Target, a DUF3489 domain-containing protein from Hyphomicrobiales: MPKFTRHQSKTKSLSRKSGGPSLTKTDGLLKLLARPGGATIDELAKAAGWQLHSVRGFLAGHVRKKLGLSLSSEKAPGSDRRYSIK

Starting antibody Fv: VH: QVQLVQSGAEVKKPGASVKVSCKASGYTSTVYRMHWVRQAPGQGLEWMGETLAILDKITYNEKFKGKATMTRDTSTSTAYMELSSLRSEDTAVYYCTIVYLSYTYEDYWGQGTLVTVSS VL: DIVMTQTPLSLSVTPGQPASISCRSSQSFVDSNGNTFLEWYLQKPGQSPKLLIYKVSNRASGVPDRFSGSGSGTGFTLKISRVEAEDVGVYYCFQSGHSSATFGGGTKLEIK

Backbone model:
Amino acid sequence: MPKFTRHQSKTKSLSRKSGGPSLTKTDGLLKLLARPGGATIDELAKAAGWQLHSVRGFLAGHVRKKLGLSLSSEKAPGSDRRYSIK
Amino acid sequence: QVQLVQSGAEVKKPGASVKVSCKASGYTSTVYRMHWVRQAPGQGLEWMGETLAILDKITYNEKFKGKATMTRDTSTSTAYMELSSLRSEDTAVYYCTIVYLSYTYEDYWGQGTLVTVSS
Amino acid sequence: DIVMTQTPLSLSVTPGQPASISCRSSQSFVDSNGNTFLEWYLQKPGQSPKLLIYKVSNRASGVPDRFSGSGSGTGFTLKISRVEAEDVGVYYCFQSGHSSATFGGGTKLEIK
């Protein structure tokens, strides 16, 4: 009979939730980045309830390094810089 | 808990098609990367392709372009992989898997679906 | 396609002894962000595969610290400092940082 090593305690899933950014917040930020026009740092910060430096860390750490997604930005004259994933 | 439950074993004749399902439960995120992997009896793992839901992006292993079709139904949280023009060499266990690269590096695998193609 | 070559094809280890598995790629697969998405999986007999190591050297959740990964460029190594009976199975390296992902051919670990 095979052993199910993936049947570790369900406590493991609960510990995962307590140890990092909310899946709902991370999912929400990525949806904003995926929409046409993307999002500004301020929009991302407001959506997540994060300080601006945490949003910048998310873009560099989670989006580019962890997820390996292409992050681009554009700045129209008179407007804030907008970030998008591709 | 995230769980991936796949459809049951199938026996097919050469030339037929098969559609394997993979139902995800325990999460609602559309930001995931799902891979399909096959394993012929006594053989190693072979990557078939992936879907990246947030960008509507599908990437196939070149070997399976034209043979495999990956789709999903978001209303039922179910992914599908259809194989056409089955040959005996397609006899394998087919796995779906998600690695949560969005916030953790925990992996979830379906139990596998044996597809047997015999003449 | 990037070919991932594992050596040895199999090894038999006395419990408590170390083991080392090599994985070599036909070319570098560093992505545009500078990531090397090299993973190690263990498939125990009769089970689905399970992630051990991600991004070359990071242990997945719940993986004992006797497992370690290393490497760069085209050469990568999985080490088990003290093999235990539960470590039996087939080990696969996997790259996913480029246009197409690939598994290595596998390395079977047995207990003497």

The site is largely helical, taking in Thr26, Asp27, Leu30, Lys31, Ala34, His62 and Arg64 through Leu67, with loop residues Gly68, Leu69 and Lys86 and strand residue Ile85. Binder residues are marked HC (heavy chain) or LC (light chain), numbered sequentially along each chain; unmarked residues are the target's. Every structure and outcome here is computed, not measured. Each variant is compared with the incumbent, the best design so far.

HC Arg33, in CDR-H1, hydrogen-bonds to the backbone of Leu67. True or false: R33E would boost affinity.

Prediction: False; affinity falls sharply, and no reliable pose emerges. Glutamate cannot donate that hydrogen bond, and it probably sits poorly near a backbone carbonyl.

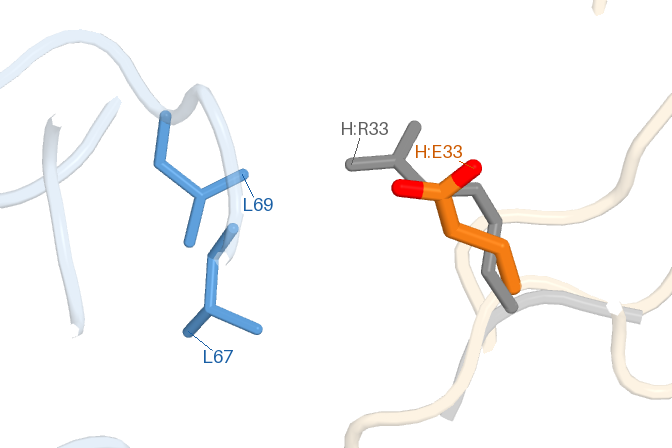
HC R33E near Leu67 and Leu69, with the old side chain gray, the new one orange and target residues blue. Here and below, any dashes link polar atoms that lie close in one sampled model; the description keeps to bonds found in a majority of the models.

HC Ala53, in CDR-H2, has no steady contact with the target. What does adding a hydroxyl through A53S do to affinity?

Prediction: It raises it greatly, and this variant becomes the incumbent. Serine makes no steady contact either, but the pose shifts. HC Val31 gains Lys31, while HC Leu101 packs against Leu30 and hydrogen-bonds through its backbone to His62; HC Tyr103 loses its backbone bond to Lys66. The benefit seems indirect, perhaps through loop shape.

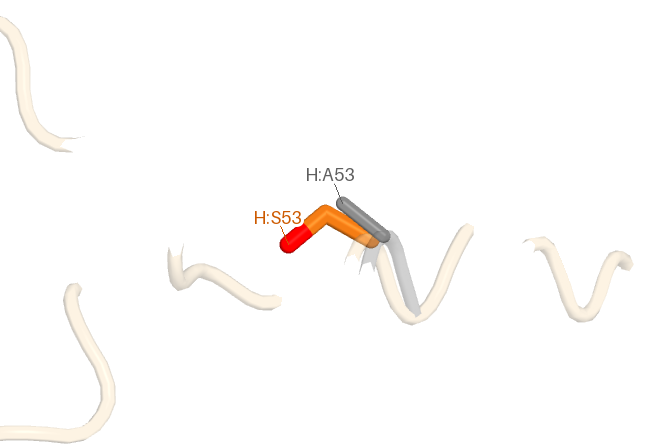
HC A53S, with no target residue close enough to draw.

Next door, HC Ile54 rests against Leu30, Ala34 and Ile85. Does the I54V variant bind more tightly than the incumbent?

Prediction: No, binding is essentially unchanged, so isoleucine stays. In a shifted pose, valine touches Leu30 and Lys31, and HC Tyr27 picks up Ser22 while HC Ser102 loses Leu23. The exchanges may roughly cancel.

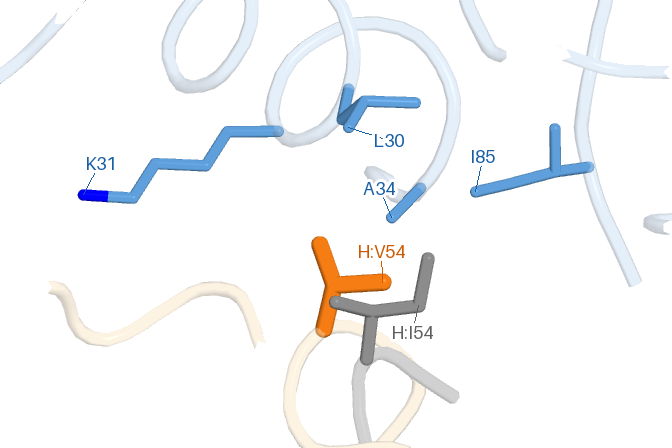
HC I54V with Leu30, Lys31, Ala34 and Ile85.

HC Thr104, in CDR-H3, lies against Lys66 and Leu67. Is T104P likely to make the binder stickier?

Prediction: Yes, likely stickier, and the replacement is carried forward. The pose adjusts, with proline touching the same two residues. Its ring may stiffen the loop while offering them a nonpolar surface.

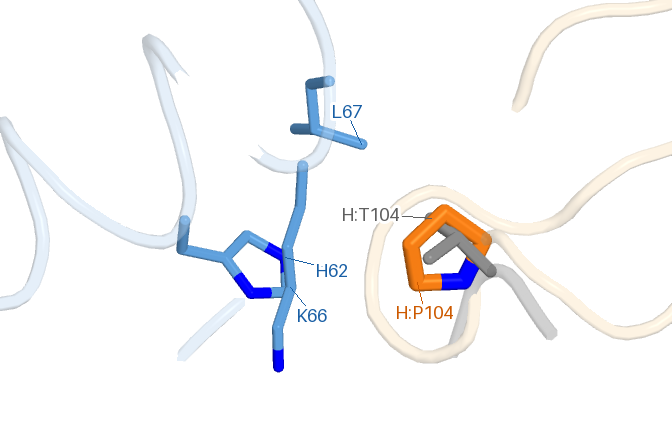
HC T104P with His62, Lys66 and Leu67.

LC Lys55, in CDR-L2, hydrogen-bonds to the backbone of Lys65. True or false: K55D would strengthen binding.

Prediction: False; binding is far weaker, with no dependable pose. An acid might seem suited to this lysine-rich stretch, but the partner here is backbone, and short aspartate probably lacks both the reach and the donor it needs.

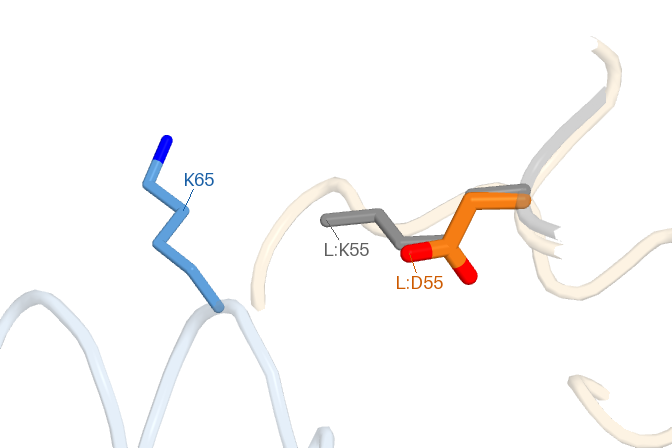
LC K55D beside Lys65.

LC Phe37, in CDR-L1, packs against Lys66 and Gly68. How does affinity respond to F37Y?

Prediction: It drops steeply. Tyrosine keeps touching Gly68 and hydrogen-bonds to its backbone, but the pose moves. HC Thr30 and HC Val31 lose Lys31, and HC Ile54 trades Ala34 for Lys31. Accommodating the hydroxyl apparently costs more elsewhere than the new bond earns.

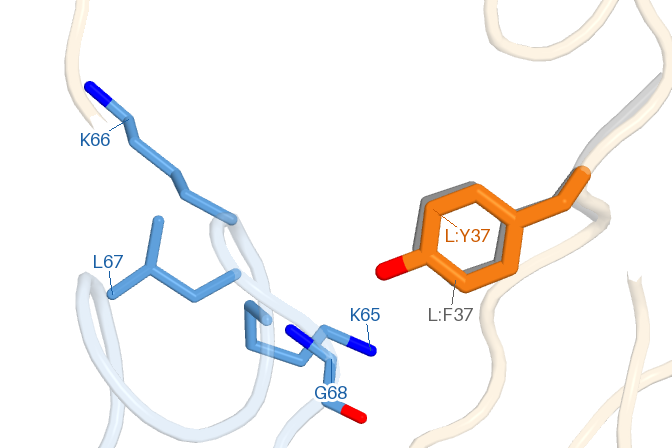
LC F37Y with Lys65, Lys66, Leu67 and Gly68.

HC Val31, in CDR-H1, sits against Asp27, Leu30 and Lys31. Does the V31Y variant hold the target more tightly?

Prediction: No; binding is much weaker. Tyrosine retains only Asp27. Although HC Tyr103 gains Lys66, HC Thr30 loses its bond to Lys31, and HC Leu101 loses Leu30 and His62. The ring is probably too bulky to fit against this helix.

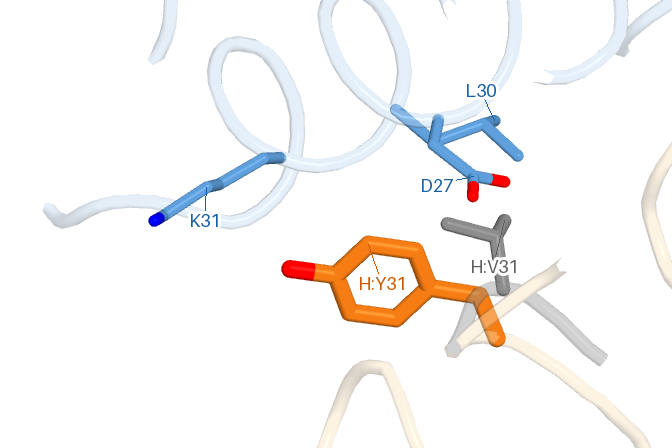
HC V31Y with Asp27, Leu30 and Lys31.

HC Asp107, in CDR-H3, makes no lasting target contact. Is removing its charge with D107Q likely to make the binder stickier?

Prediction: Yes, likely stickier, giving a new incumbent. Glutamine also stays clear of the target, so the contacts do not explain the gain.

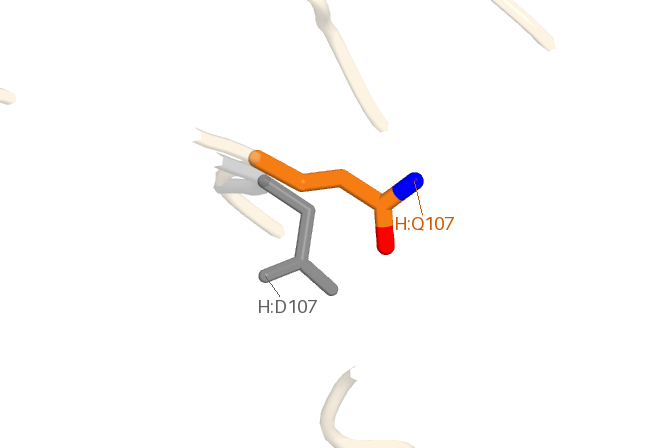
HC D107Q, with no target residue within drawing range.

HC Ser102, in CDR-H3, touches Thr26 and hydrogen-bonds to Asp27. True or false: S102G would increase affinity.

Prediction: False; affinity goes down. The pose shifts, and glycine only grazes Thr26, Asp27 and His62. Losing the hydroxyl and loosening the loop could both contribute.

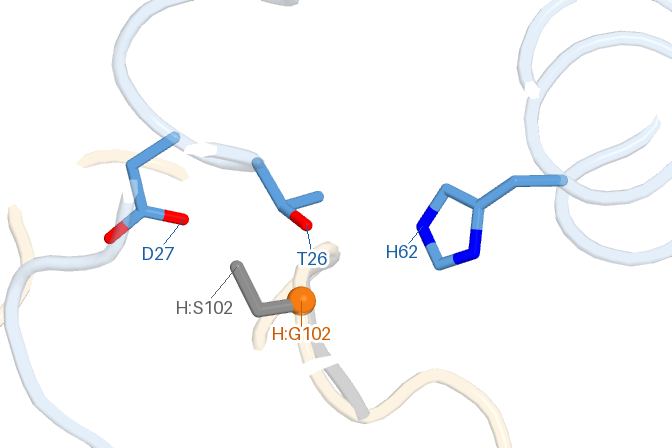
HC S102G with Thr26, Asp27 and His62.

LC His98, in CDR-L3, has no consistent partner on the target. What does H98K do to affinity?

Prediction: It leaves it about level, and histidine stays. The pose moves, but lysine finds no partner either, which may be why its charge matters little.

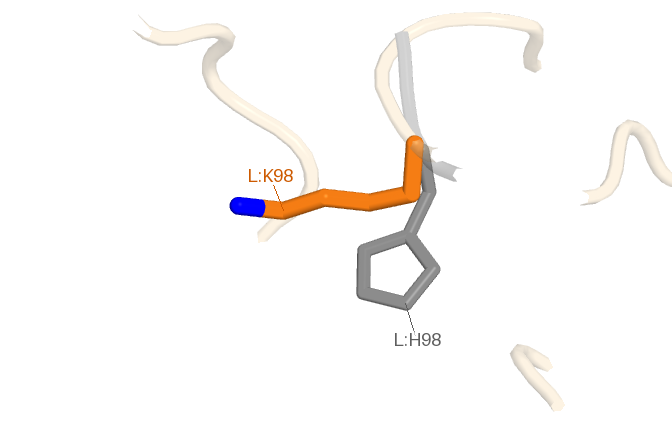
LC H98K, with no target residue near enough to show.

HC Tyr27, in CDR-H1, only brushes Asp27. Does the Y27L variant bind more tightly than the incumbent?

Prediction: No; binding is weaker. Leucine makes no steady contact, HC Ser102 loses its bond to Asp27, and HC Pro104 loses a contact with His62. The aromatic ring may help position the neighboring loops.

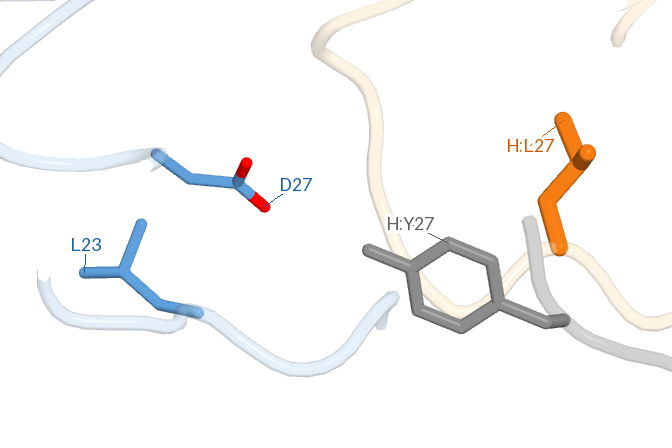
HC Y27L with Leu23 and Asp27.

Return to HC Ser102, which meets Thr26 and bonds to Asp27. Is S102T likely to make the binder stickier?

Prediction: No, likely unchanged, so serine remains. In a shifted pose, threonine keeps both contacts and also packs against and hydrogen-bonds to Thr24. The retained hydroxyl may be what counts, with the extra contacts adding little.

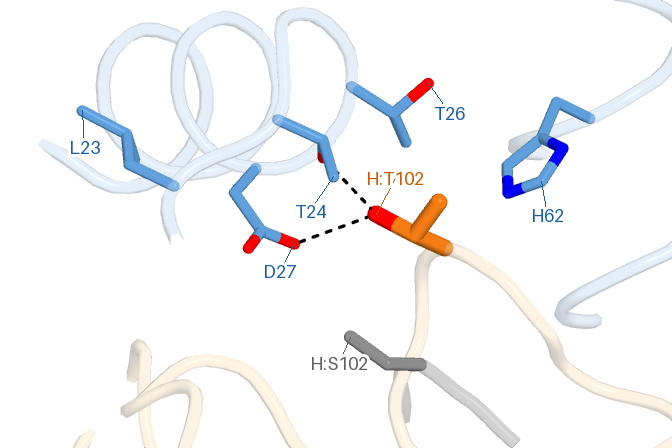
HC S102T with Thr24, Thr26 and Asp27.

HC Leu101, in CDR-H3, packs against Leu30 and Leu67, and its backbone bonds to His62. True or false: L101E would boost affinity.

Prediction: False; affinity declines. Glutamate preserves all these contacts, and the shifted pose even brings HC Ile54 to Lys31 and a backbone bond from LC Asn33 to Lys65. The likely cost is stripping water from a charge placed against leucines.

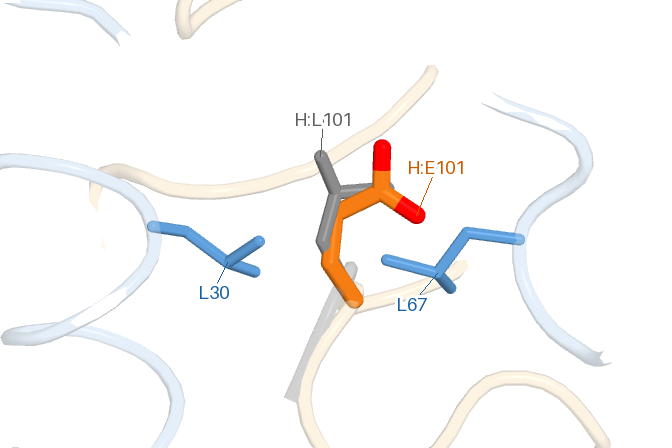
HC L101E with Leu30 and Leu67.

HC Tyr103, in CDR-H3, now has no steady target contact. A basic question: what does Y103H do to affinity?

Prediction: Little, and tyrosine is kept. As the pose shifts, histidine reaches Leu23 while HC Ser102 loses its bond to Asp27. These may offset each other, suggesting that this bond alone is not decisive.

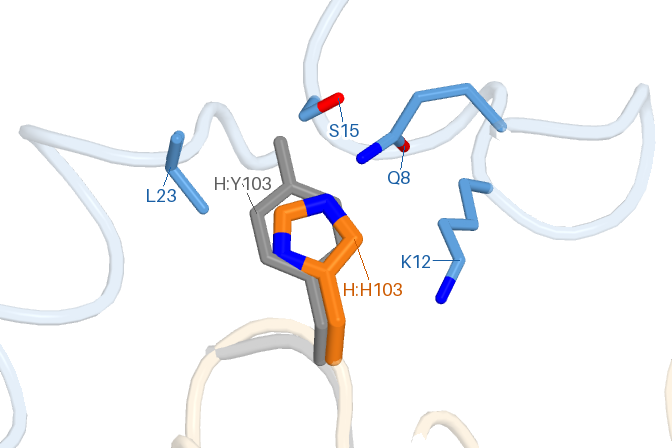
HC Y103H with Gln8, Lys12, Ser15 and Leu23.

LC Val30, in CDR-L1, has no regular contact with the target. Does the V30L variant bind more tightly?

Prediction: No, binding is essentially the same, and valine stays. Leucine makes no steady contact either, so its extra carbon presumably has nothing to add.

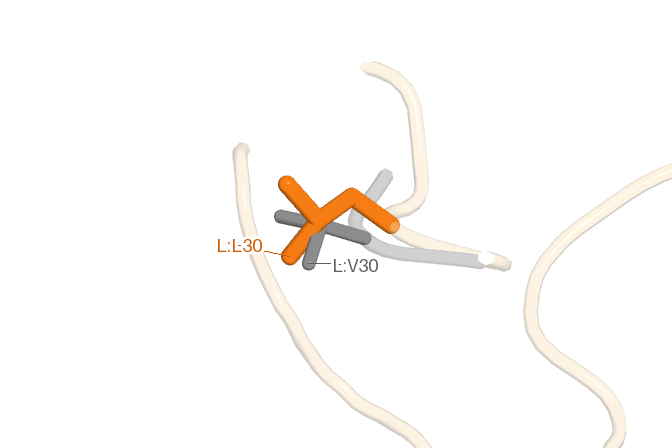
LC V30L, with no target residue close enough to appear.

Consider again HC Ser102, against Thr26 and bonded to Asp27. Is S102K likely to make the binder stickier?

Prediction: No, likely less sticky. Lysine forms no salt bridge with Asp27 and merely skims His62 and Leu67. Taken with glycine and threonine, this suggests that a short side chain bearing a hydroxyl fits best.

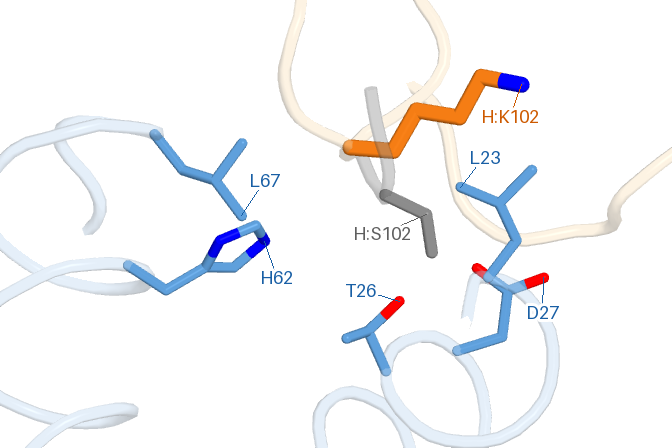
HC S102K with Thr26, Asp27, His62 and Leu67.

The best design overall carries HC A53S, T104P and D107Q. It has a confidently modelled interface and is predicted to bind far better than the starting antibody.

Final sequence: VH: QVQLVQSGAEVKKPGASVKVSCKASGYTSTVYRMHWVRQAPGQGLEWMGETLSILDKITYNEKFKGKATMTRDTSTSTAYMELSSLRSEDTAVYYCTIVYLSYPYEQYWGQGTLVTVSS VL: DIVMTQTPLSLSVTPGQPASISCRSSQSFVDSNGNTFLEWYLQKPGQSPKLLIYKVSNRASGVPDRFSGSGSGTGFTLKISRVEAEDVGVYYCFQSGHSSATFGGGTKLEIK

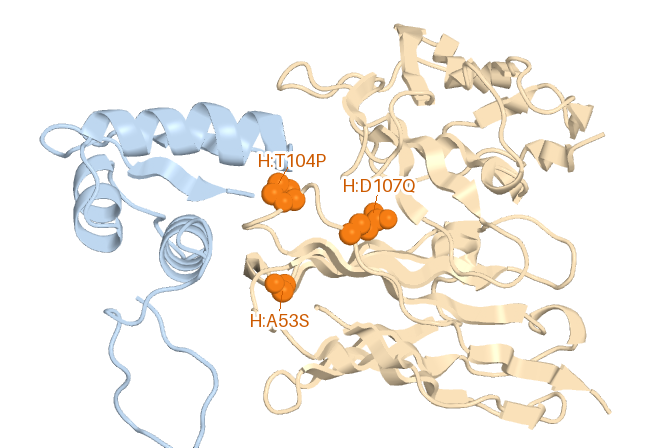
The whole final complex, with the target pale blue, the binder pale orange and the replaced side chains as orange spheres.

What does this target want from a binder? The predictions favor nonpolar side chains over Leu30, Ala34, Leu67 and Ile85: compact valine at HC 31, isoleucine or valine at HC 54, leucine at HC 101 and proline at HC 104, joined by the untested HC Leu55. Along the polar edge, they favor serine or threonine at HC 102, while HC Ser29 bonds to Asp27 and HC Thr30 to Lys31.

The backbone from Arg64 to Leu69 takes hydrogen bonds from LC Asn33, LC Asn35 and LC Lys55, with LC Phe37 resting on Gly68 and HC Tyr105 on Lys66. Behind the main contacts, the predictions favor keeping HC Arg33 and HC Tyr27 and adopting HC Ser53 and HC Gln107. They disfavor acids at HC 33, HC 101 and LC 55 despite the target's many lysines, tyrosine at HC 31 or LC 37, and glycine or lysine at HC 102.